# Fitting a nanobody to a bacterial DUF3574 domain

The site on this bacterial DUF3574 domain-containing protein poses a mixed chemical problem. Its helices and strands present nonpolar side chains, while the neighboring loops carry acidic groups and exposed backbone. Covering such a surface means displacing water from both kinds of chemistry.

Target sequence: MREYDLYVPLTYNDGTPIEPEKLGRLKDRLLDAFGGLTFFPQRSEGHWKVGDVAFRDEIVILRVLTADQARARRFFRSLKEELKRELRQEEILIVEKKAQVI

Starting nanobody: DVQLQESGGGLVQAGGSLRLSCAASGSLNSNYLVGWWRQAPGKEREFVARIGSGGTTFLADSVKGRFTISIDSAENTLALQMNRLKPEDTAVYYCFAGNFYAYWGQGTQVTVSS

None of these binders has been made or assayed, so every structure and binding effect is a computed prediction. Numbering runs sequentially along each chain, without an antibody scheme. Substitutions are always in the binder, and each variant is compared with the parent, the best design at that point.

## CDR2 and CDR3

The first variant is Gly54Lys + Gly98Leu, in CDR2 and CDR3 respectively. Neither glycine keeps a steady contact with the target. The modeled complex suggests that the pair tightens binding, and this variant becomes the parent. Lys54 lies against target Glu45 and forms a salt bridge with target Asp57, while Leu98 meets target Leu10 and Leu23. Charge pairing and nonpolar burial could both contribute.

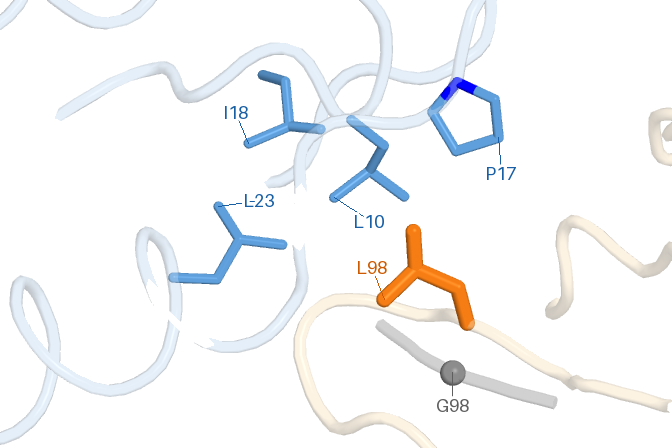
Gly98Leu, with the old side chain gray, the new one orange, and target Leu10, Pro17, Ile18 and Leu23 blue. In every panel, a dashed line is a polar contact in that particular model; the text follows the consensus of the predictions, so the two can differ.

Asn99Tyr enlarges a CDR3 residue that rests on target Phe39. The predicted binding outcome, relative to the parent, is a large loss. No reliable bound arrangement emerges, so there are no new contacts to interpret. The compact, polar asparagine may support a loop shape that tyrosine cannot.

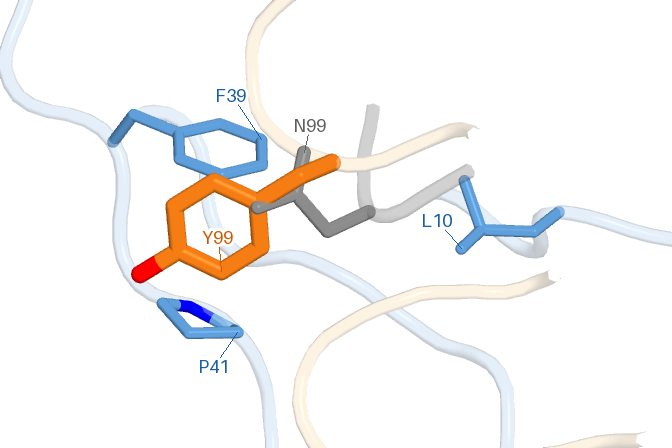
Asn99Tyr beside target Leu10, Phe39 and Pro41.

Leu98Phe + Tyr101Asp changes two CDR3 residues, the leucine touching target Leu10 and Leu23 and the tyrosine touching target Lys27 and Phe39. Following these substitutions, the target is expected to be bound less well than by the parent. Phe98 adds target Pro20, and Asp101 forms a salt bridge with target Lys27 but leaves Phe39. The new charge pair may not repay the lost aromatic packing.

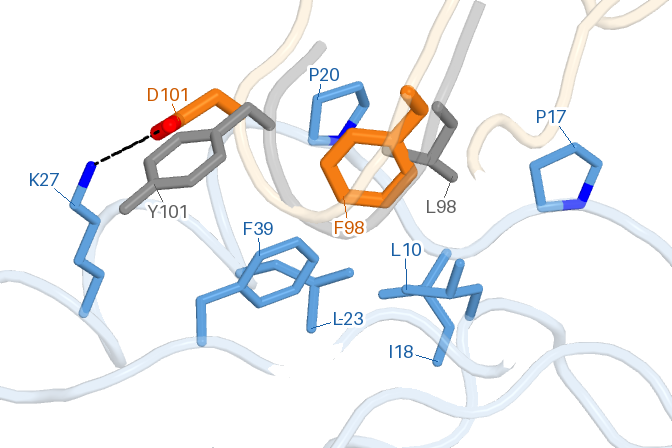
Leu98Phe + Tyr101Asp among target Leu10, Pro20, Leu23, Lys27 and Phe39.

## Contacts across the CDR loops

Leu33, in CDR1, sits against target Pro17 and Glu58. If Leu33Phe is applied, predicted binding drops sharply. The binder's placement becomes uncertain, perhaps because a rigid ring cannot fit the space that branched leucine occupies.

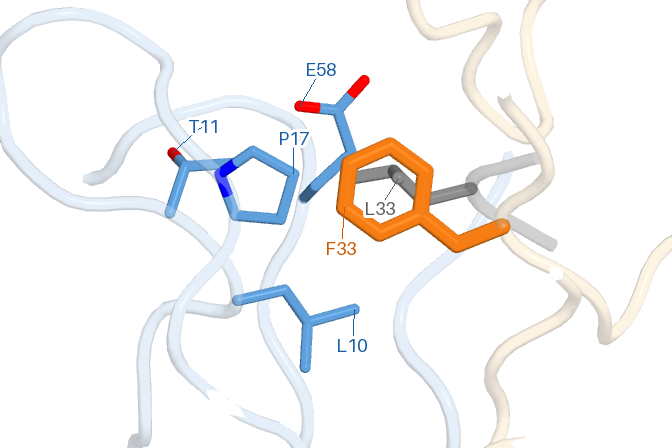
Leu33Phe near target Leu10, Thr11, Pro17 and Glu58.

Gly52Tyr + Asn99Leu + Tyr101Pro alters a CDR2 glycine that grazes target Glu58 and two CDR3 contacts with target Phe39. The thing to know about this set is that it greatly weakens the modeled interaction. No dependable complex results. Crowding at position 52, loss of the amide and proline's backbone constraint are all possible causes.

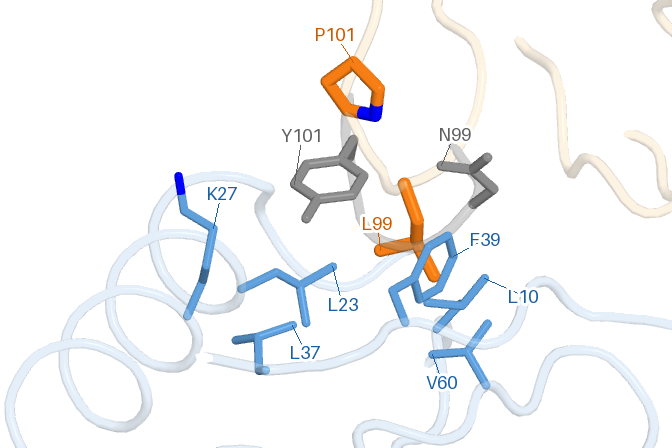
Asn99Leu + Tyr101Pro, overlaid on the parent's pose, with target Leu10, Lys27 and Phe39.

Tyr101Ser removes the ring that lies against target Lys27 and Phe39. It seems to diminish predicted affinity. Serine only brushes target Lys27 and no longer reaches Phe39, which suggests that the ring's broad surface is useful here.

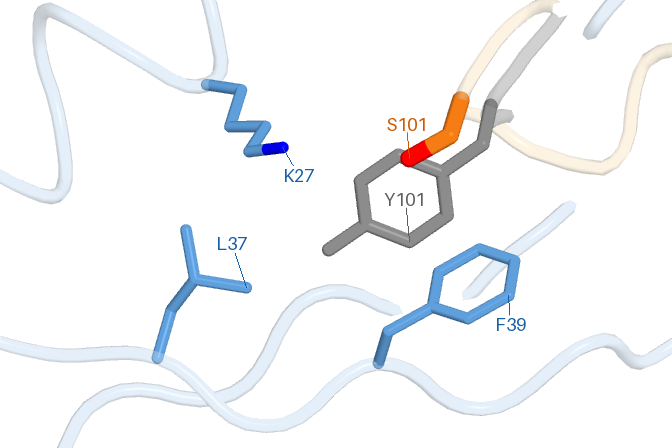
Tyr101Ser beside target Lys27, Leu37 and Phe39.

Asn31His + Asn99Trp + Ala102Val spans CDR1 and CDR3, where the old residues touch target Pro41, Phe39 and Pro20, respectively. Modeling suggests that the combination loosens binding greatly, with no trustworthy pose. All three side chains grow, though changing Asn99 may be enough to explain the result.

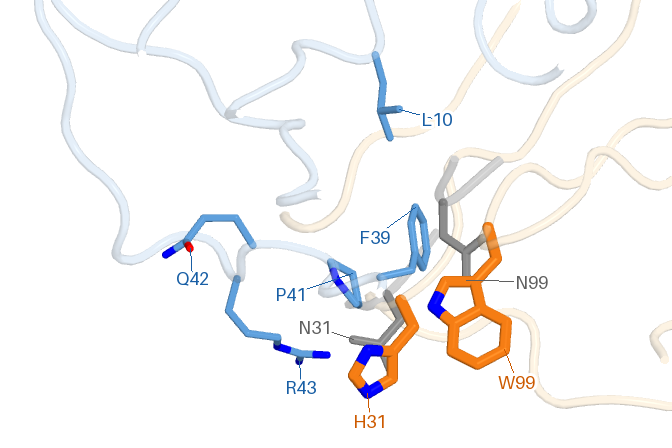
Asn31His + Asn99Trp near target Phe39, Pro41, Gln42 and Arg43.

Next is Arg50Lys + Asn99Ser. In CDR2, Arg50 hydrogen-bonds to the target Gly15 backbone, rests on target Pro17 and pairs with target Glu58, while Asn99 meets target Phe39. Against the parent, the computed outcome is a large loss, and the binding mode is unresolved. Lysine keeps the charge but lacks arginine's flat array of hydrogen-bond donors, and serine may be a poor stand-in for asparagine.

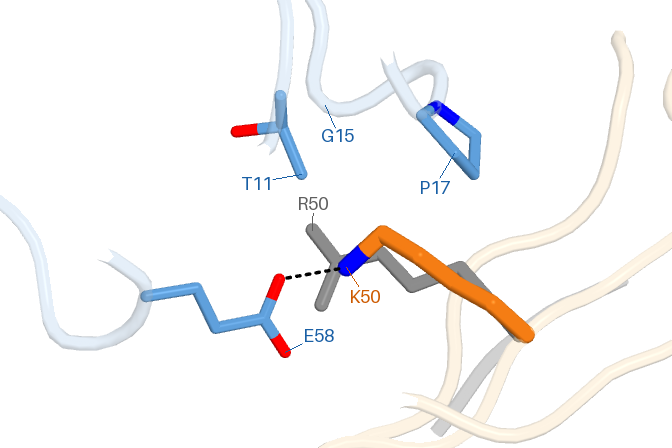
Arg50Lys with target Thr11, Gly15, Pro17 and Glu58.

Phe58Arg + Asn99Trp + Ala102Met replaces a CDR2 ring lying on target Asp14 and Gly15, along with the CDR3 contacts to target Phe39 and Pro20. Following these changes, the target is predicted to be bound far worse. Arginine might seem suited to the nearby aspartate, but without a credible complex its effect cannot be separated from the others.

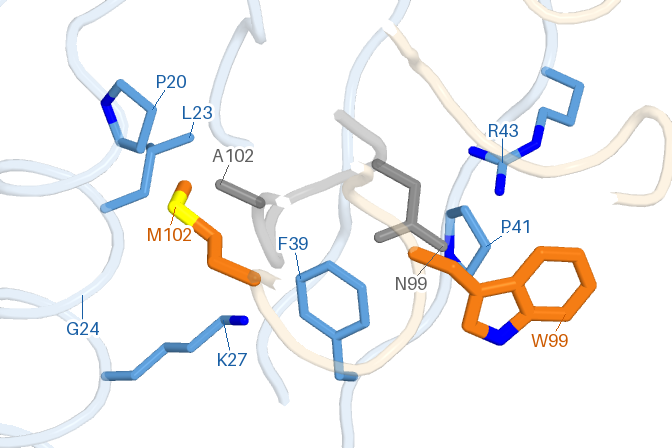
Asn99Trp + Ala102Met among target Pro20, Leu23, Phe39 and Pro41.

Lys54His + Asn99Leu changes the lysine beside target Glu45 and Asp57 and the asparagine on target Phe39. If both are applied, expected binding falls steeply, and no clear pose remains. Mostly neutral histidine probably gives up the salt bridge, while leucine approximates asparagine's size without its polarity.

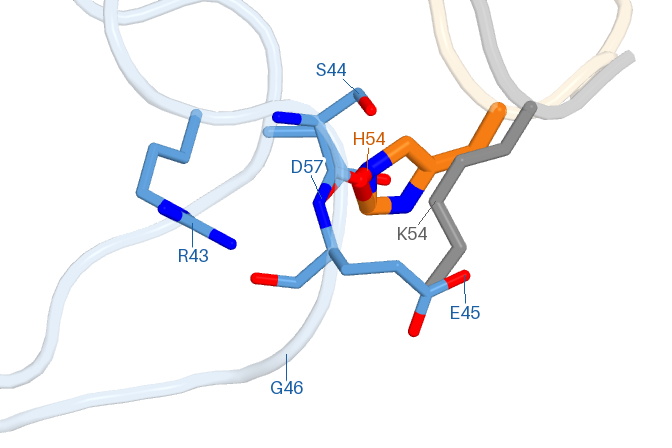
Lys54His near target Ser44, Glu45 and Asp57.

## CDR2, CDR3 and the target's loop backbone

Ser53Val + Phe58His + Tyr101Phe involves a CDR2 serine that skims target Gln42 and Glu58, the ring on target Asp14 and Gly15, and the ring on target Lys27 and Phe39. The main point is that this set strengthens the predicted interaction, and it becomes the parent.

Val53 makes a backbone hydrogen bond to target Glu58. His58 hydrogen-bonds to target Thr16 and the Asp14 backbone, plausibly a better match for that polar loop. Phe101 keeps both of tyrosine's contacts, so the hydroxyl appears dispensable. No single substitution can take the credit.

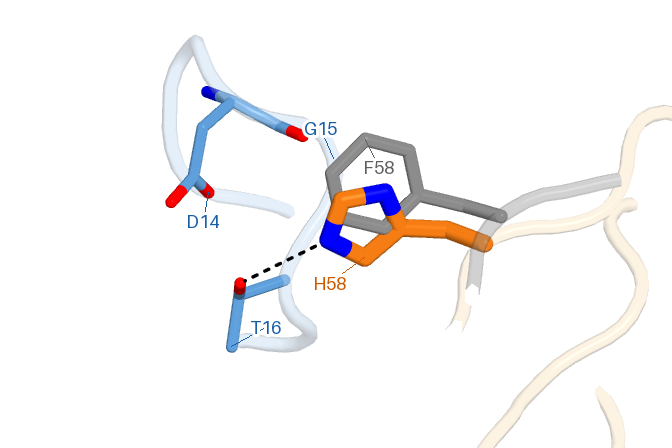
Phe58His against target Asp14, Gly15 and Thr16.

Phe96Glu + Leu98Phe changes CDR3 residues that now touch target Pro17 and Leu23, respectively. The pair seems to diminish computed affinity severely, leaving the complex ill defined. Burying a carboxylate against proline would be costly, although the larger ring at position 98 may also interfere.

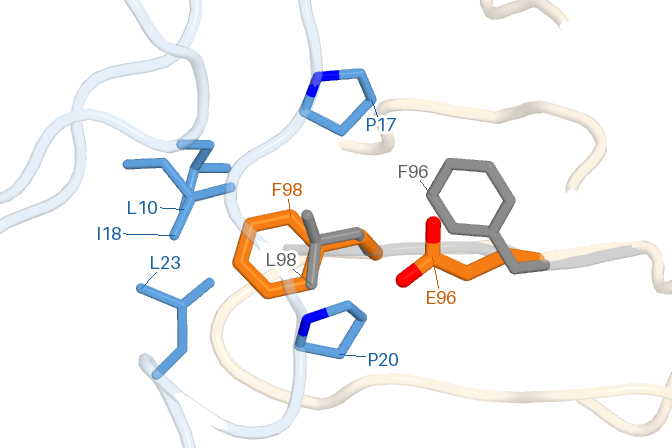
Phe96Glu + Leu98Phe, overlaid on the parent's pose, with target Leu10, Pro17, Pro20 and Leu23.

Gly52Thr + Phe96Asn + Phe101Pro replaces the glycine near target Glu58, the ring on target Pro17 and the ring on target Lys27 and Phe39. The model suggests much looser binding than the parent's and offers no firm placement. Losing two aromatic surfaces is a plausible cause, as is strain from threonine or proline.

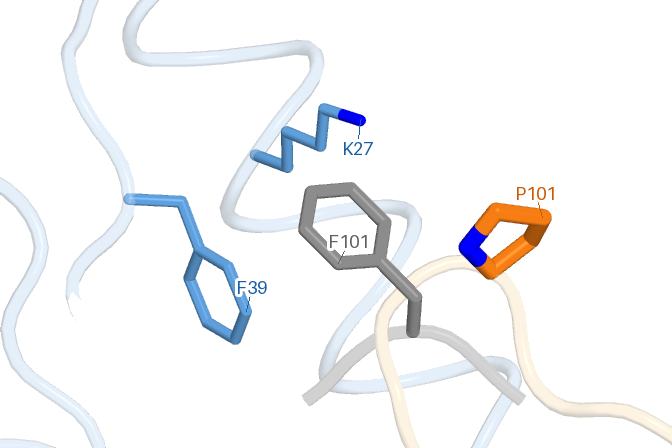
Phe101Pro beside target Lys27 and Phe39.

Ala102Tyr enlarges a CDR3 residue whose only partner is target Pro20. The predicted outcome, compared with the parent, is a large gain, and the substitution is carried forward. Tyr102 keeps that contact, reaches target Leu23 and hydrogen-bonds to the target Ile18 backbone. The ring probably covers nonpolar surface beyond alanine's reach while placing its hydroxyl beside a polar partner.

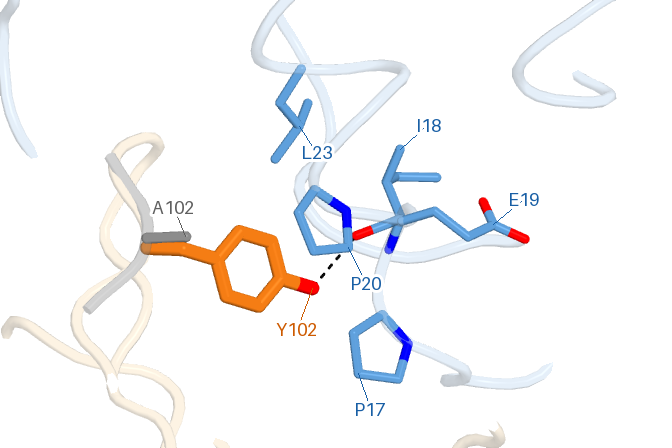
Ala102Tyr with target Ile18, Pro20 and Leu23.

In Val53Leu + Asn99Pro, the old valine touches target Gln42 and Glu58, with a backbone hydrogen bond to the latter, and the asparagine meets target Phe39. Following these substitutions, modeled binding is far worse than the parent's. Leu53 loses the hydrogen bond and only grazes target Asp57 and Glu58. Pro99 leaves target Phe39 for faint contact with Leu10 and Val60. Either loop may be displaced.

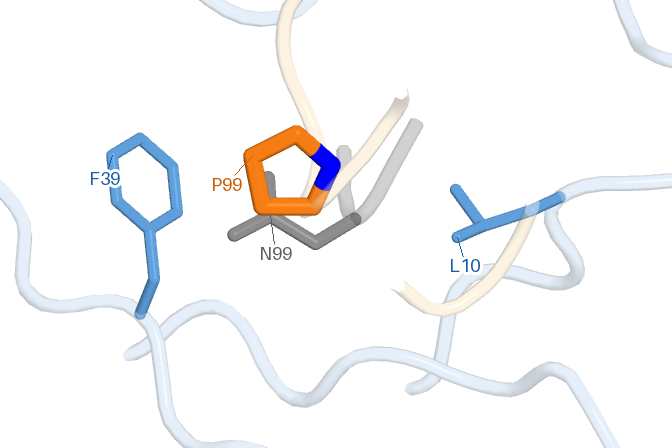
Asn99Pro near target Leu10 and Phe39.

Lys54Ser + Phe100Arg changes a lysine now only loosely touching target Ser44, Glu45 and Asp57, and a CDR3 ring nestled among target Leu23, Leu26, Lys27, Phe39, Val60 and Leu62. If the pair is applied, predicted binding goes down sharply. Ser54 rests on target Glu45, but Arg100 retains only target Phe39, which binder Phe101 no longer touches. A charge probably cannot settle into this largely nonpolar pocket, though the two effects are not separated.

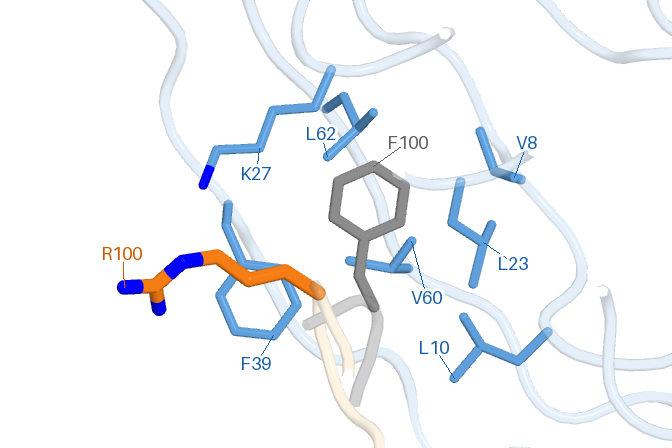
Phe100Arg among target Leu23, Lys27, Phe39, Val60 and Leu62.

Tyr102Trp exchanges the residue that covers target Pro20 and Leu23 and bonds to the Ile18 backbone. The thing to know is that it weakens the predicted interaction, so the parent stays. Trp102 keeps a hydrogen bond to that backbone and still meets target Pro20, but trades Leu23 for Pro17. The bulkier indole presumably fits less well against the helix.

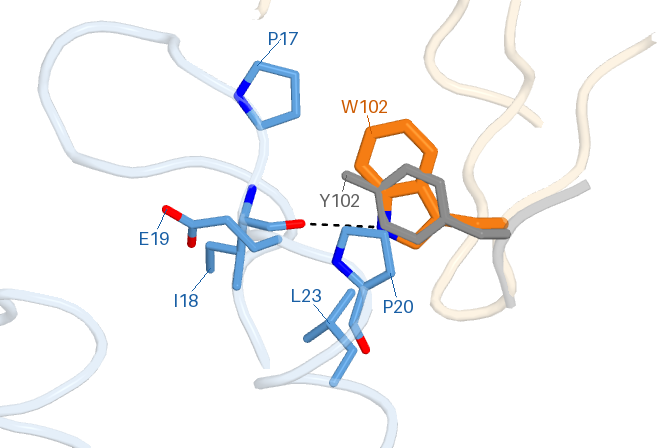
Tyr102Trp with target Pro17, Ile18, Pro20 and Leu23.

## The whole interface

The best design carries Ser53Val + Gly54Lys + Phe58His + Gly98Leu + Tyr101Phe + Ala102Tyr. It is predicted to bind far better than the starting nanobody, with a confidently modeled interface.

Final sequence: DVQLQESGGGLVQAGGSLRLSCAASGSLNSNYLVGWWRQAPGKEREFVARIGVKGTTHLADSVKGRFTISIDSAENTLALQMNRLKPEDTAVYYCFALNFFYYWGQGTQVTVSS

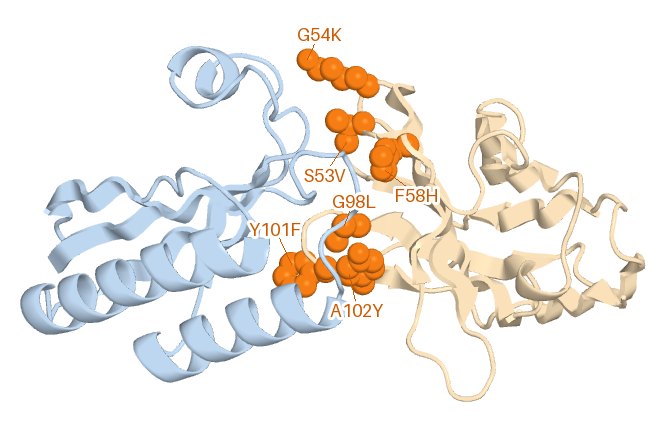
The final complex, with the target pale blue, the binder pale orange and the side chains that differ from the start as orange spheres.

The predictions favor a largely aromatic CDR3 over the target's nonpolar surface. Binder Phe100 fills the pocket between helix and strands, a ring at 101 meets target Phe39, and Phe96 and Leu98 cover target Pro17 and Leu10. Binder Tyr102, the only gain isolated by a single substitution, combines packing with a hydrogen bond to the target backbone and is preferred to alanine or tryptophan.

Against the acidic loops, the models favor polar partners from CDR2: Arg50 for target Glu58 and Gly15, His58 for the target Asp14 backbone, and a backbone hydrogen bond from Val53 to target Glu58. Support for these comes from combined substitutions, and Lys54 is less certain still, having no steady contact in the final complex.

The predictions argue against phenylalanine at binder position 33, removing the ring at 101 and, more tentatively, placing charged or polar groups at 96 or 100. They also favor keeping Asn99, since despite its modest contact, every variant that replaces it fares far worse.